# Design review: a nanobody against L-ornithine N(alpha)-acyltransferase

The target is L-ornithine N(alpha)-acyltransferase from Roseobacteraceae: MLAVAPSFALRYARGADDLAAVQRLRYEVFAAELGAAGPGVCHVAQREADAFDPHASHLMLEDIAGERPHLAGVYRIMDRAQASAAGGFSSAAEFDLGPLIDSGRPLLELGRSCLRPAYRGGRAMHVLWAGLAAHIRTTGAEVLFGAASFAGTDPDALSAPLQMLMADHLAPVDLRTRAWGAGAVRVTPAGPGDRKAAMRATPPLIKAYLRIGGVVGQDAYVDRHFGTTDVCMILDVTTLPPQVAAQYGRRGDLGR

The starting binder is a nanobody (VHH): QVQLQESGGGLVQAGGSLRLSCATSTHISGDYVMAWFRQAPGKEREFVAVLLLFFGLTDYANSVKNRFTISRDNAKNTVYLQMNSLKPEDTAVYYCAALDLSEQDLLRFTFDNWGQGTQVTVSS

Predicted complex (target, then binder):
């Protein structure tokens, strides 16, 4: 038999027990491993949580190879209706989402993406993205967006990859968010002197977005609670990247 | 179900290149995940490369990163594996696999559609 036994399942969180498991994994990664702090981190309960969680959908990636499912990763997603119930999108705290909101297009905010260390660098991320594809197909979402993070709060140390993103990957005006608020940092577009080094300094999630035609909003936001420097990643799934467009003929297959 | 037929295997010297092809019997929509696996004698089948067609997102086993490239030619209904800088350790039967996300519950990700395989032999 040539079948490979399943090792991953993807499902939505249902009920308080699932949400607690999601929040504990976020704590283990963002707080315990990466040092995030702030009002959403509770060390006694070992949870990382915020006010958007009850309104959002939470994709749970489970390793099902053993006797009991083992939560390997999570992704939080919110559409316009969920954001309305929550009082807005969570990334609005860091970015002016006006162009996206005013477009009237079906939006999907992605956030709180994390994998346990044992599952990084393998098939797990691909399964999460396949689940997002199935979700988009079912719901008709057109524009994906969310905060994507560099480690660290010193934007000067990140100048090469940030300047490269602004120079080469800036969103068109009709989709162009902009960092705002106290943590906002202006990023001057410039090509990096060493492009390979700038790409190596770019986190895997951001590279994945770029590869599939993702773009960035203007400027960056320093999140001192999470210890990160964030950009707003934006992906219009109705406009195929050049490689995908050649594969399918512009928009045909993706526009189902 | 789409049928998968691999070709392009053969004998090649270490350091050489081969391109494997996986012809699909019909058009492969953005709802598919396409992958290459390989199985060396006495070893279990192992993941090589994956292409999530909806996004055009690719990923690779660590042992083949920067040497192998998975790609698709929509005009020919064909998925490729370009294999460069081949090593004797790459000797295996290579299988193309497909998963149709439109027919899947979100509960499981299991490739259930496989080609018959093509032999790649890398001599030292």
């Amino acid at each position: 038999m040539l079948a490979v036994a399943p090792s991953f399942a993807l499902r939505y969180a249902r009920g308080a027990d699932d949400l607690a498991a999601v929040q504990r994994l976020r704590y283990e990664v963002f707080a315990a491993e990466l040092g995030a702090a702030g009002p959403g981190v509770c060390h006694v309960a070992q949870r990382e949580a915020d006010a958007f969680d009850p309104h959002a959908s939470h994709l749970m990636l489970e390793d099902i190879a053993g006797e009991r499912p083992h939560l390997a990763g999570v992704y939080r997603i919110m559409d316009r209706a969920q954001a309305s119930a929550a009082g807005g999108f969570s990334s609005a705290a860091e970015f002016d989402l006006g162009p996206l909101i005013d477009s009237g297009r079906p939006l999907l905010e992605l956030g709180r993406s994390c994998l346990r260390p044992a599952y990084r660098g393998g098939r797990a991320m691909h399964v999460l993205w396949a689940g997002l594809a199935a979700h988009i197909r079912t719901t008709g979402a057109e524009v994906l967006f969310g905060a994507a993070s560099f480690a660290g709060t010193d934007p000067d140390a990140l100048s090469a990859p940030l300047q490269m993103l602004m120079a080469d990957h800036l969103a068109p005006v009709d989709l162009r968010t902009r960092a705002w608020g106290a943590g906002a940092v202006r990023v001057t577009p410039a090509g990096p002197g060493d492009r390979k080094a700038a790409m190596r300094a770019t986190p895997p999630l951001i590279k994945a977005y770029l590869r599939i035609g993702g773009v960035v909003g203007q400027d960056a936001y320093v999140d001192r609670h999470f210890g990160t420097t964030d950009v707003c990643m934006i992906l219009d799934v109705t406009t195929l990247p050049p490689q995908v467009a050649a594969q399918y003929g512009r928009r045909g297959d993706l526009g189902r | 179900q789409v049928q998968l037929q691999e070709s392009g295997g053969g004998l090649v010297q270490a350091g050489g290149s081969l391109r494997l092809s996986c012809a699909t019997s019909t058009h492969i929509s953005g709802d598919y995940v396409m992958a290459w696996f390989r199985q060396a004698p006495g070893k279990e089948r192992e993941f090589v490369a994956v292409l999530l067609l909806f996004f055009g997102l690719t990923d690779y086993a660590n042992s083949v990163k920067n040497r192998f490239t998975i790609s698709r030619d929509n005009a020919k209904n064909t998925v490729y594996l370009q294999m460069n800088s081949l090593k004797p350790e790459d000797t295996a039967v290579y299988y193309c696999a497909a998963l149709d996300l439109s027919e899947q519950d979100l509960l499981r990700f299991t490739f259930d559609n496989w080609g018959q395989g093509t032999q790649v032999t890398v001599s030292s």

The site centres on a largely nonpolar helical surface of the target, including Trp129, Ala130, Ala133, Ile136 and Ile212. The binder covers it with Leu52, Phe54, Phe55 and Leu57 from CDR2, while Asp31 in CDR1 forms a salt bridge with target Arg137. In CDR3, Leu107 and Phe109 make backbone hydrogen bonds to a target strand at Leu10 and Phe8.

Every structure and effect described here is computed, not measured. Numbering is sequential along each chain and follows no antibody scheme. All mutations are in the binder, and each candidate is built on and compared with the incumbent, the best design so far.

## 1. Phe55Leu + Ser102Asn

With Phe55Leu + Ser102Asn, predicted binding is far weaker. Binder Phe55 lies against target Trp129, Ala133, Ile136, Ile212 and Leu235, whereas Ser102 in CDR3 has no stable partner. The candidate cannot be placed reliably on the target. Losing the aromatic ring is a plausible cause, but this pair does not separate the two mutations.

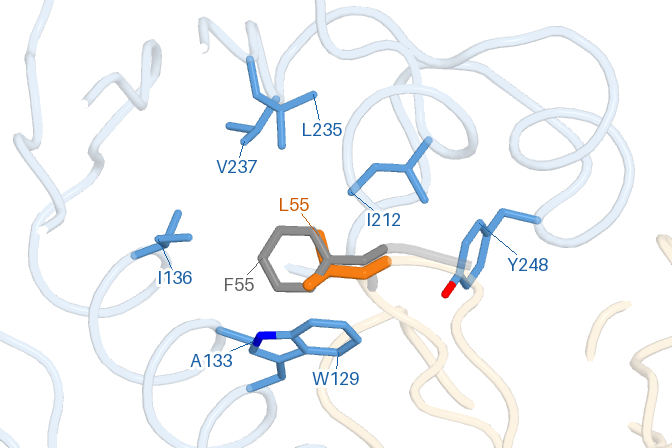
Phe55Leu near target Trp129, Ala133, Ile212 and Leu235, with the old side chain gray, the new one orange and target residues blue. Here and below, any dashes link polar atoms that lie close in one sampled model; a bond that most other predictions lack is treated as absent in the text.

## 2. Gly30Pro

Gly30Pro leaves predicted binding about the same and is not kept. Neither residue makes a lasting target contact from this CDR1 position. Proline restricts the backbone, which may be why the pose shifts and binder Phe54 loses its contact with target Val237, at no evident cost.

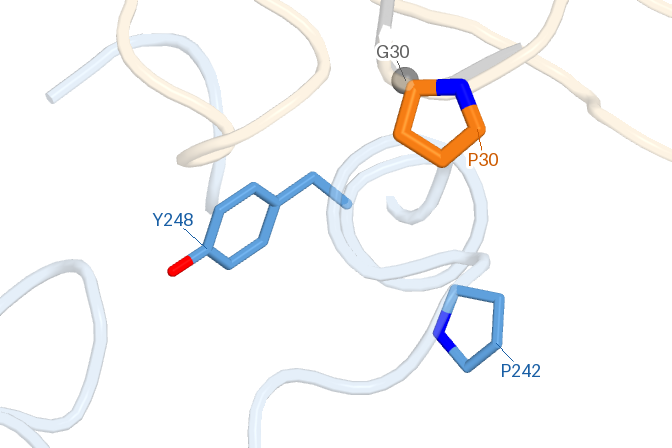
Gly30Pro with target Pro242 and Tyr248.

## 3. Phe55Arg

Phe55Arg makes predicted binding much weaker. The ring's hydrophobic contacts give way to a complex with no dependable pose. Arginine probably suits the patch around target Trp129 and Ile212 poorly, because its charge would have to shed water among nonpolar side chains.

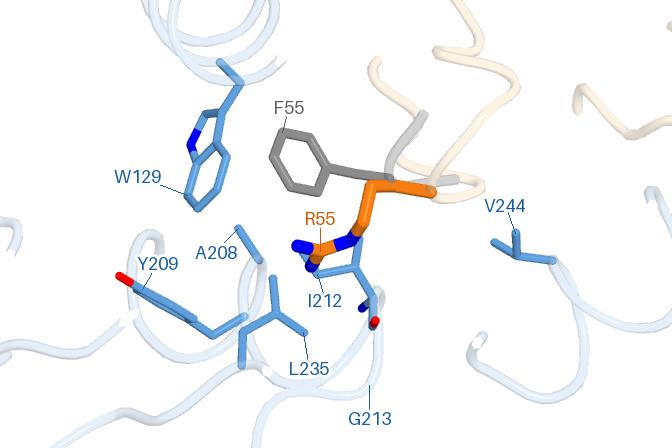
Phe55Arg laid onto the earlier design's pose, with target Trp129, Tyr209, Ile212 and Leu235.

## 4. Val33Leu + Leu106Thr

Predicted binding is weaker for Val33Leu + Leu106Thr. Position 33 in CDR1 has no consistent target contact before or after. In CDR3, Leu106 only grazes target Ala9, Leu10 and Arg11, while threonine rests against Arg11. Binder Phe55 also gains target Leu240. These added contacts do not explain the decline.

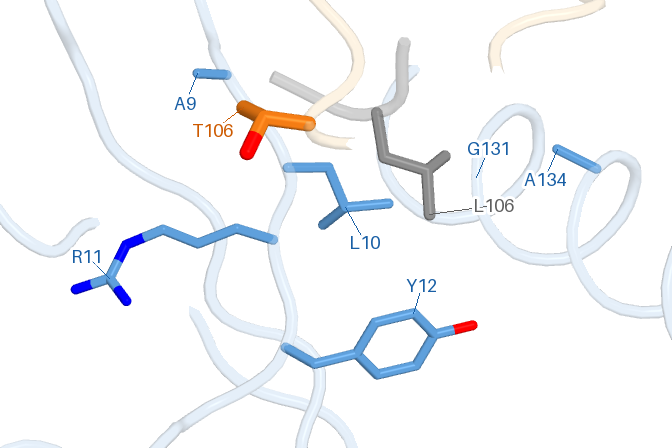
Leu106Thr beside target Ala9, Leu10, Arg11 and Tyr12.

## 5. Val33Leu

Val33Leu alone also gives weaker predicted binding. The residue still has no stable target partner, although binder Asn74 now meets target Ala246. The effect may be indirect, with the larger leucine disturbing how the binder's loops sit. This mutation could account for candidate 4, leaving the effect of Leu106Thr unresolved.

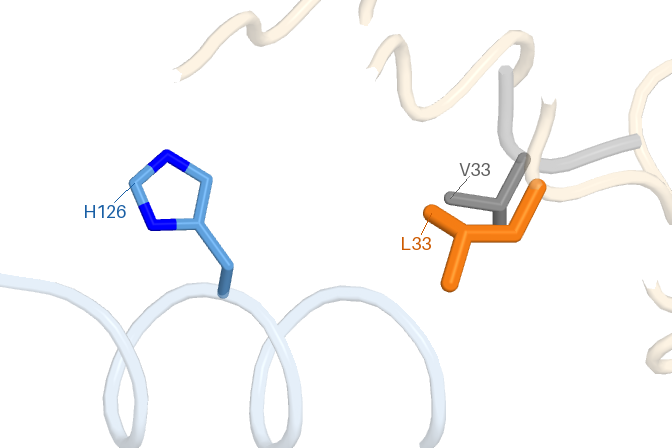
Val33Leu with target His126.

## 6. Leu106Asp

Leu106Asp sharply weakens predicted binding. Leucine only brushes the target strand, yet the aspartate variant has no trustworthy pose. A carboxylate may be costly to shield from water here, or may unsettle the neighbouring backbone pairing between binder Leu107 and target Leu10.

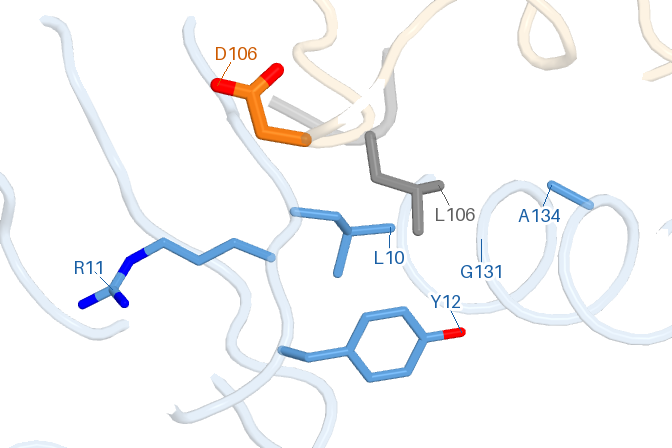
Leu106Asp near target Leu10, Arg11 and Tyr12.

## 7. Asp31Glu

After Asp31Glu, predicted binding is essentially unchanged, and the starting design remains the incumbent. The pose shifts, but glutamate keeps both the packing and the salt bridge with target Arg137. Its extra methylene seems only to deliver the same interaction from a different position.

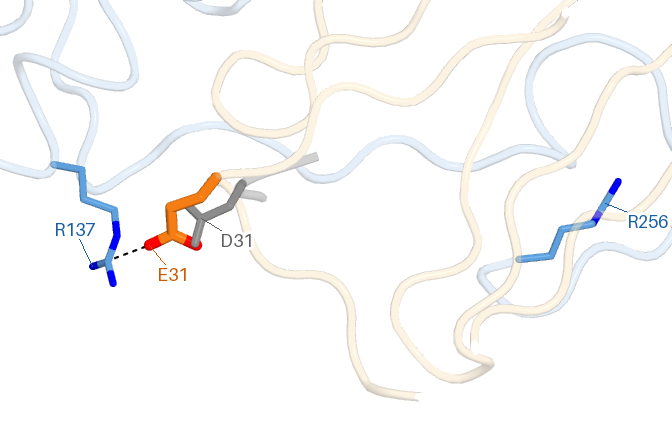
Asp31Glu with target Arg137 and Arg256.

## 8. Asp31Tyr + Arg108Lys

Asp31Tyr + Arg108Lys gives stronger predicted binding and becomes the incumbent. Binder Tyr31 gives up the salt bridge but stays against target Arg137 and also reaches Ala133. A tyrosine ring can lie along an arginine while covering nearby nonpolar surface. In CDR3, Arg108 skims target Phe8 and Ala9, whereas lysine settles against target Ile64. Either mutation, or both, could supply the gain.

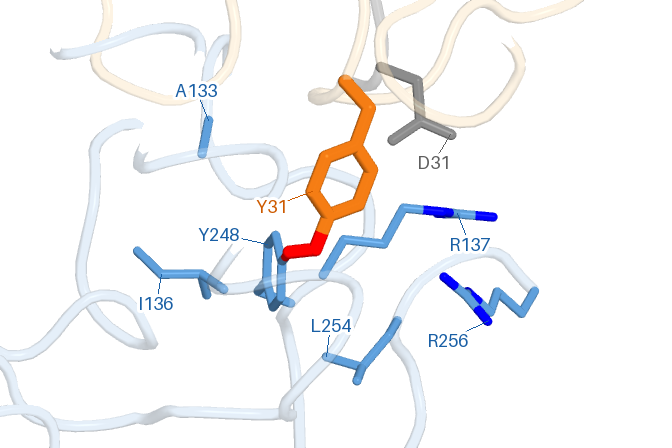
Asp31Tyr near target Ala133, Ile136 and Arg137.

## 9. Leu52Trp

With Leu52Trp, predicted binding is far weaker. In the incumbent, binder Leu52 fits against target His126, Trp129 and Ala130; with tryptophan, no reliable arrangement emerges. The bulky indole probably lacks room against the helix.

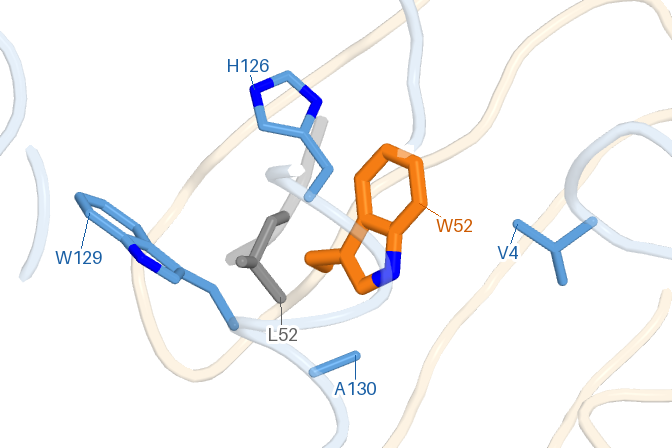
Leu52Trp beside target His126, Trp129 and Ala130.

## 10. Phe55Leu

Phe55Leu, now on its own, again makes predicted binding much weaker. The incumbent's ring contacts target Trp129, Leu132, Ala133, Ile212 and Leu235, while the leucine variant's placement is uncertain. Taken with Phe55Arg, this suggests that the patch needs a broad, flat nonpolar group and that hydrophobicity alone is insufficient.

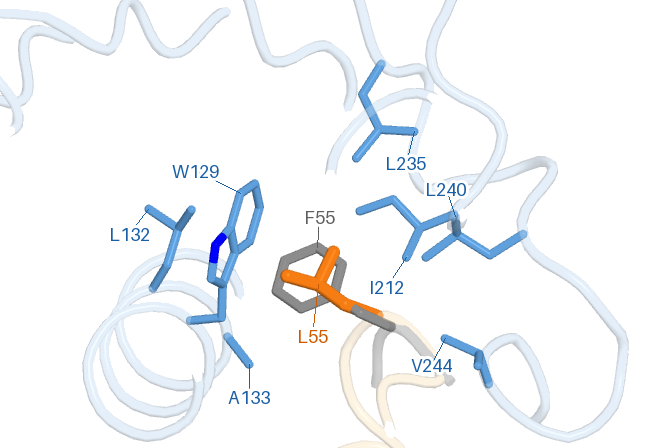
Phe55Leu laid onto the earlier design's pose, with target Trp129, Leu132, Ala133, Ile212 and Leu235.

## 11. Phe109Asn

Predicted binding weakens greatly with Phe109Asn. Binder Phe109 bridges two parts of the target, bonding to the Phe8 backbone and resting its ring on Val127 and Ala130. The variant yields no credible pose. Asparagine could in principle make the same backbone bond, so lost nonpolar packing is the likelier cause.

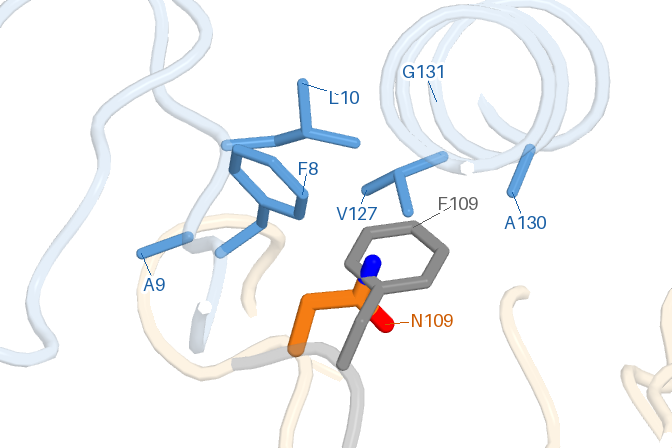
Phe109Asn among target Phe8, Leu10, Val127 and Ala130.

## 12. Ser102Ala

Ser102Ala strengthens predicted binding and is carried forward. Binder Ser102 by now lies against target Arg137, and alanine keeps that contact. Binder Phe109 also gains packing against target Phe8. Removing the hydroxyl may help CDR3 seat more closely.

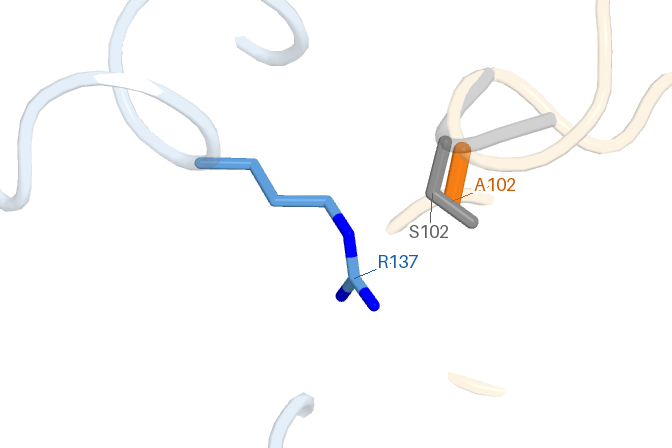
Ser102Ala beside target Arg137.

## 13. Leu101Ile

For Leu101Ile, predicted binding is weaker. Both isomers touch target Ala130, but binder Phe109 loses its new packing with target Phe8. Isoleucine branches closer to the backbone, which may nudge CDR3 out of position.

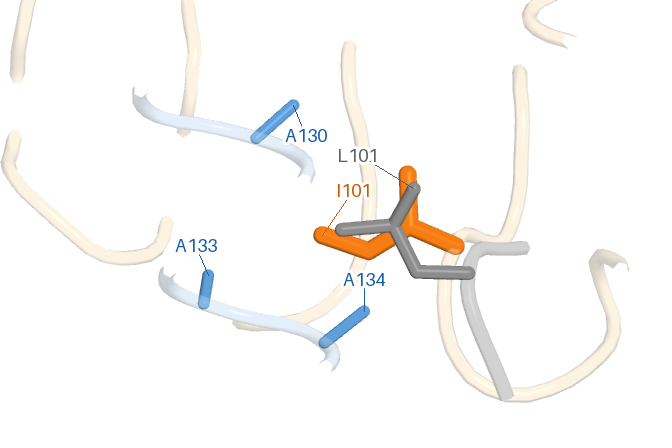
Leu101Ile with target Ala130, Ala133 and Ala134.

## 14. Phe111Trp

Phe111Trp leads to weaker predicted binding. Binder Phe111 has no persistent target contact, while tryptophan reaches target Ala5. Once again, binder Phe109 stops packing against target Phe8, suggesting that the added contact does not repay a poorer fit elsewhere in the loop.

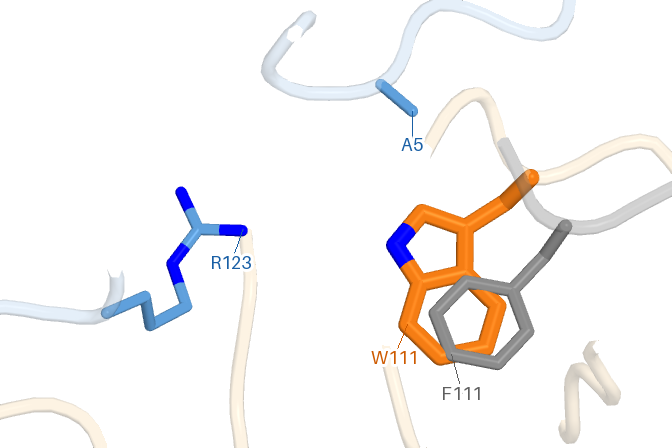
Phe111Trp with target Ala5 and Arg123.

## 15. Leu106Val

Predicted binding is stronger with Leu106Val, which joins the incumbent. Binder Leu106 at this stage lies against target Tyr12; valine meets target Arg11 instead. The pose shifts, and binder Asp100 gains a salt bridge with target Arg137. Compact, uncharged valine favors an extended backbone and may suit the adjacent strand pairing. Threonine also reaches Arg11 in candidate 4, so that contact alone may not explain the gain.

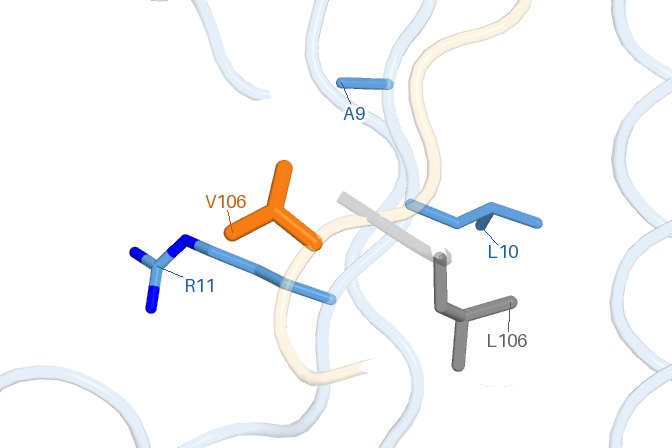
Leu106Val with target Ala9, Leu10 and Arg11, the old binder laid onto the new pose.

## The resulting design

The best design is candidate 15, carrying Asp31Tyr + Ser102Ala + Leu106Val + Arg108Lys: QVQLQESGGGLVQAGGSLRLSCATSTHISGYYVMAWFRQAPGKEREFVAVLLLFFGLTDYANSVKNRFTISRDNAKNTVYLQMNSLKPEDTAVYYCAALDLAEQDVLKFTFDNWGQGTQVTVSS

Its predicted binding is far stronger than the starting design's, and its interface is modelled with confidence. Around the nonpolar core, binder Glu103 hydrogen-bonds to target Thr138, and binder Asp105 forms a salt bridge with target Arg14.

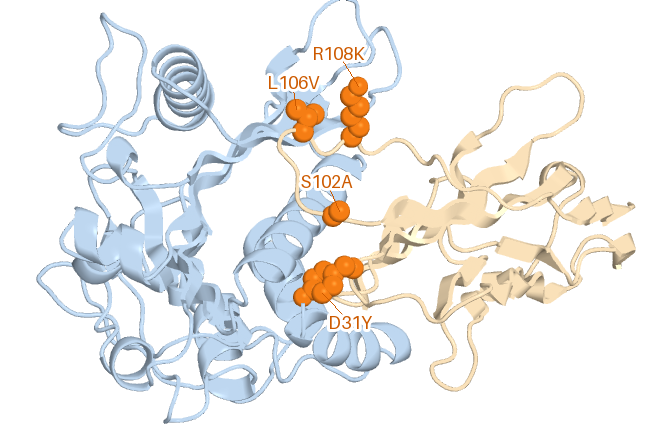
The whole final complex, with the target pale blue, the binder pale orange and side chains that differ from the start as orange spheres.

## What this target wants from a binder

The predictions favor two aromatic anchors: binder Phe55 in the patch around target Trp129 and Ile212, and binder Phe109 between the target's helix and strand. They prefer leucine to tryptophan at binder position 52, and to isoleucine at 101. Binder Phe54, Leu57 and the Leu107 backbone also hold the modelled interface, though no mutation tests them.

At the binder's edges, the predictions favor small nonpolar residues, Ala102 and Val106, along with Tyr31 and Lys108 as a pair. Acidic CDR3 side chains find partners in target Arg14 and Arg137.

The changes to avoid in the binder, on these predictions, are removing either anchor ring, placing aspartate at 106, and enlarging Val33, Leu52 or Phe111. A new peripheral contact appears to be worth less than keeping the core well seated.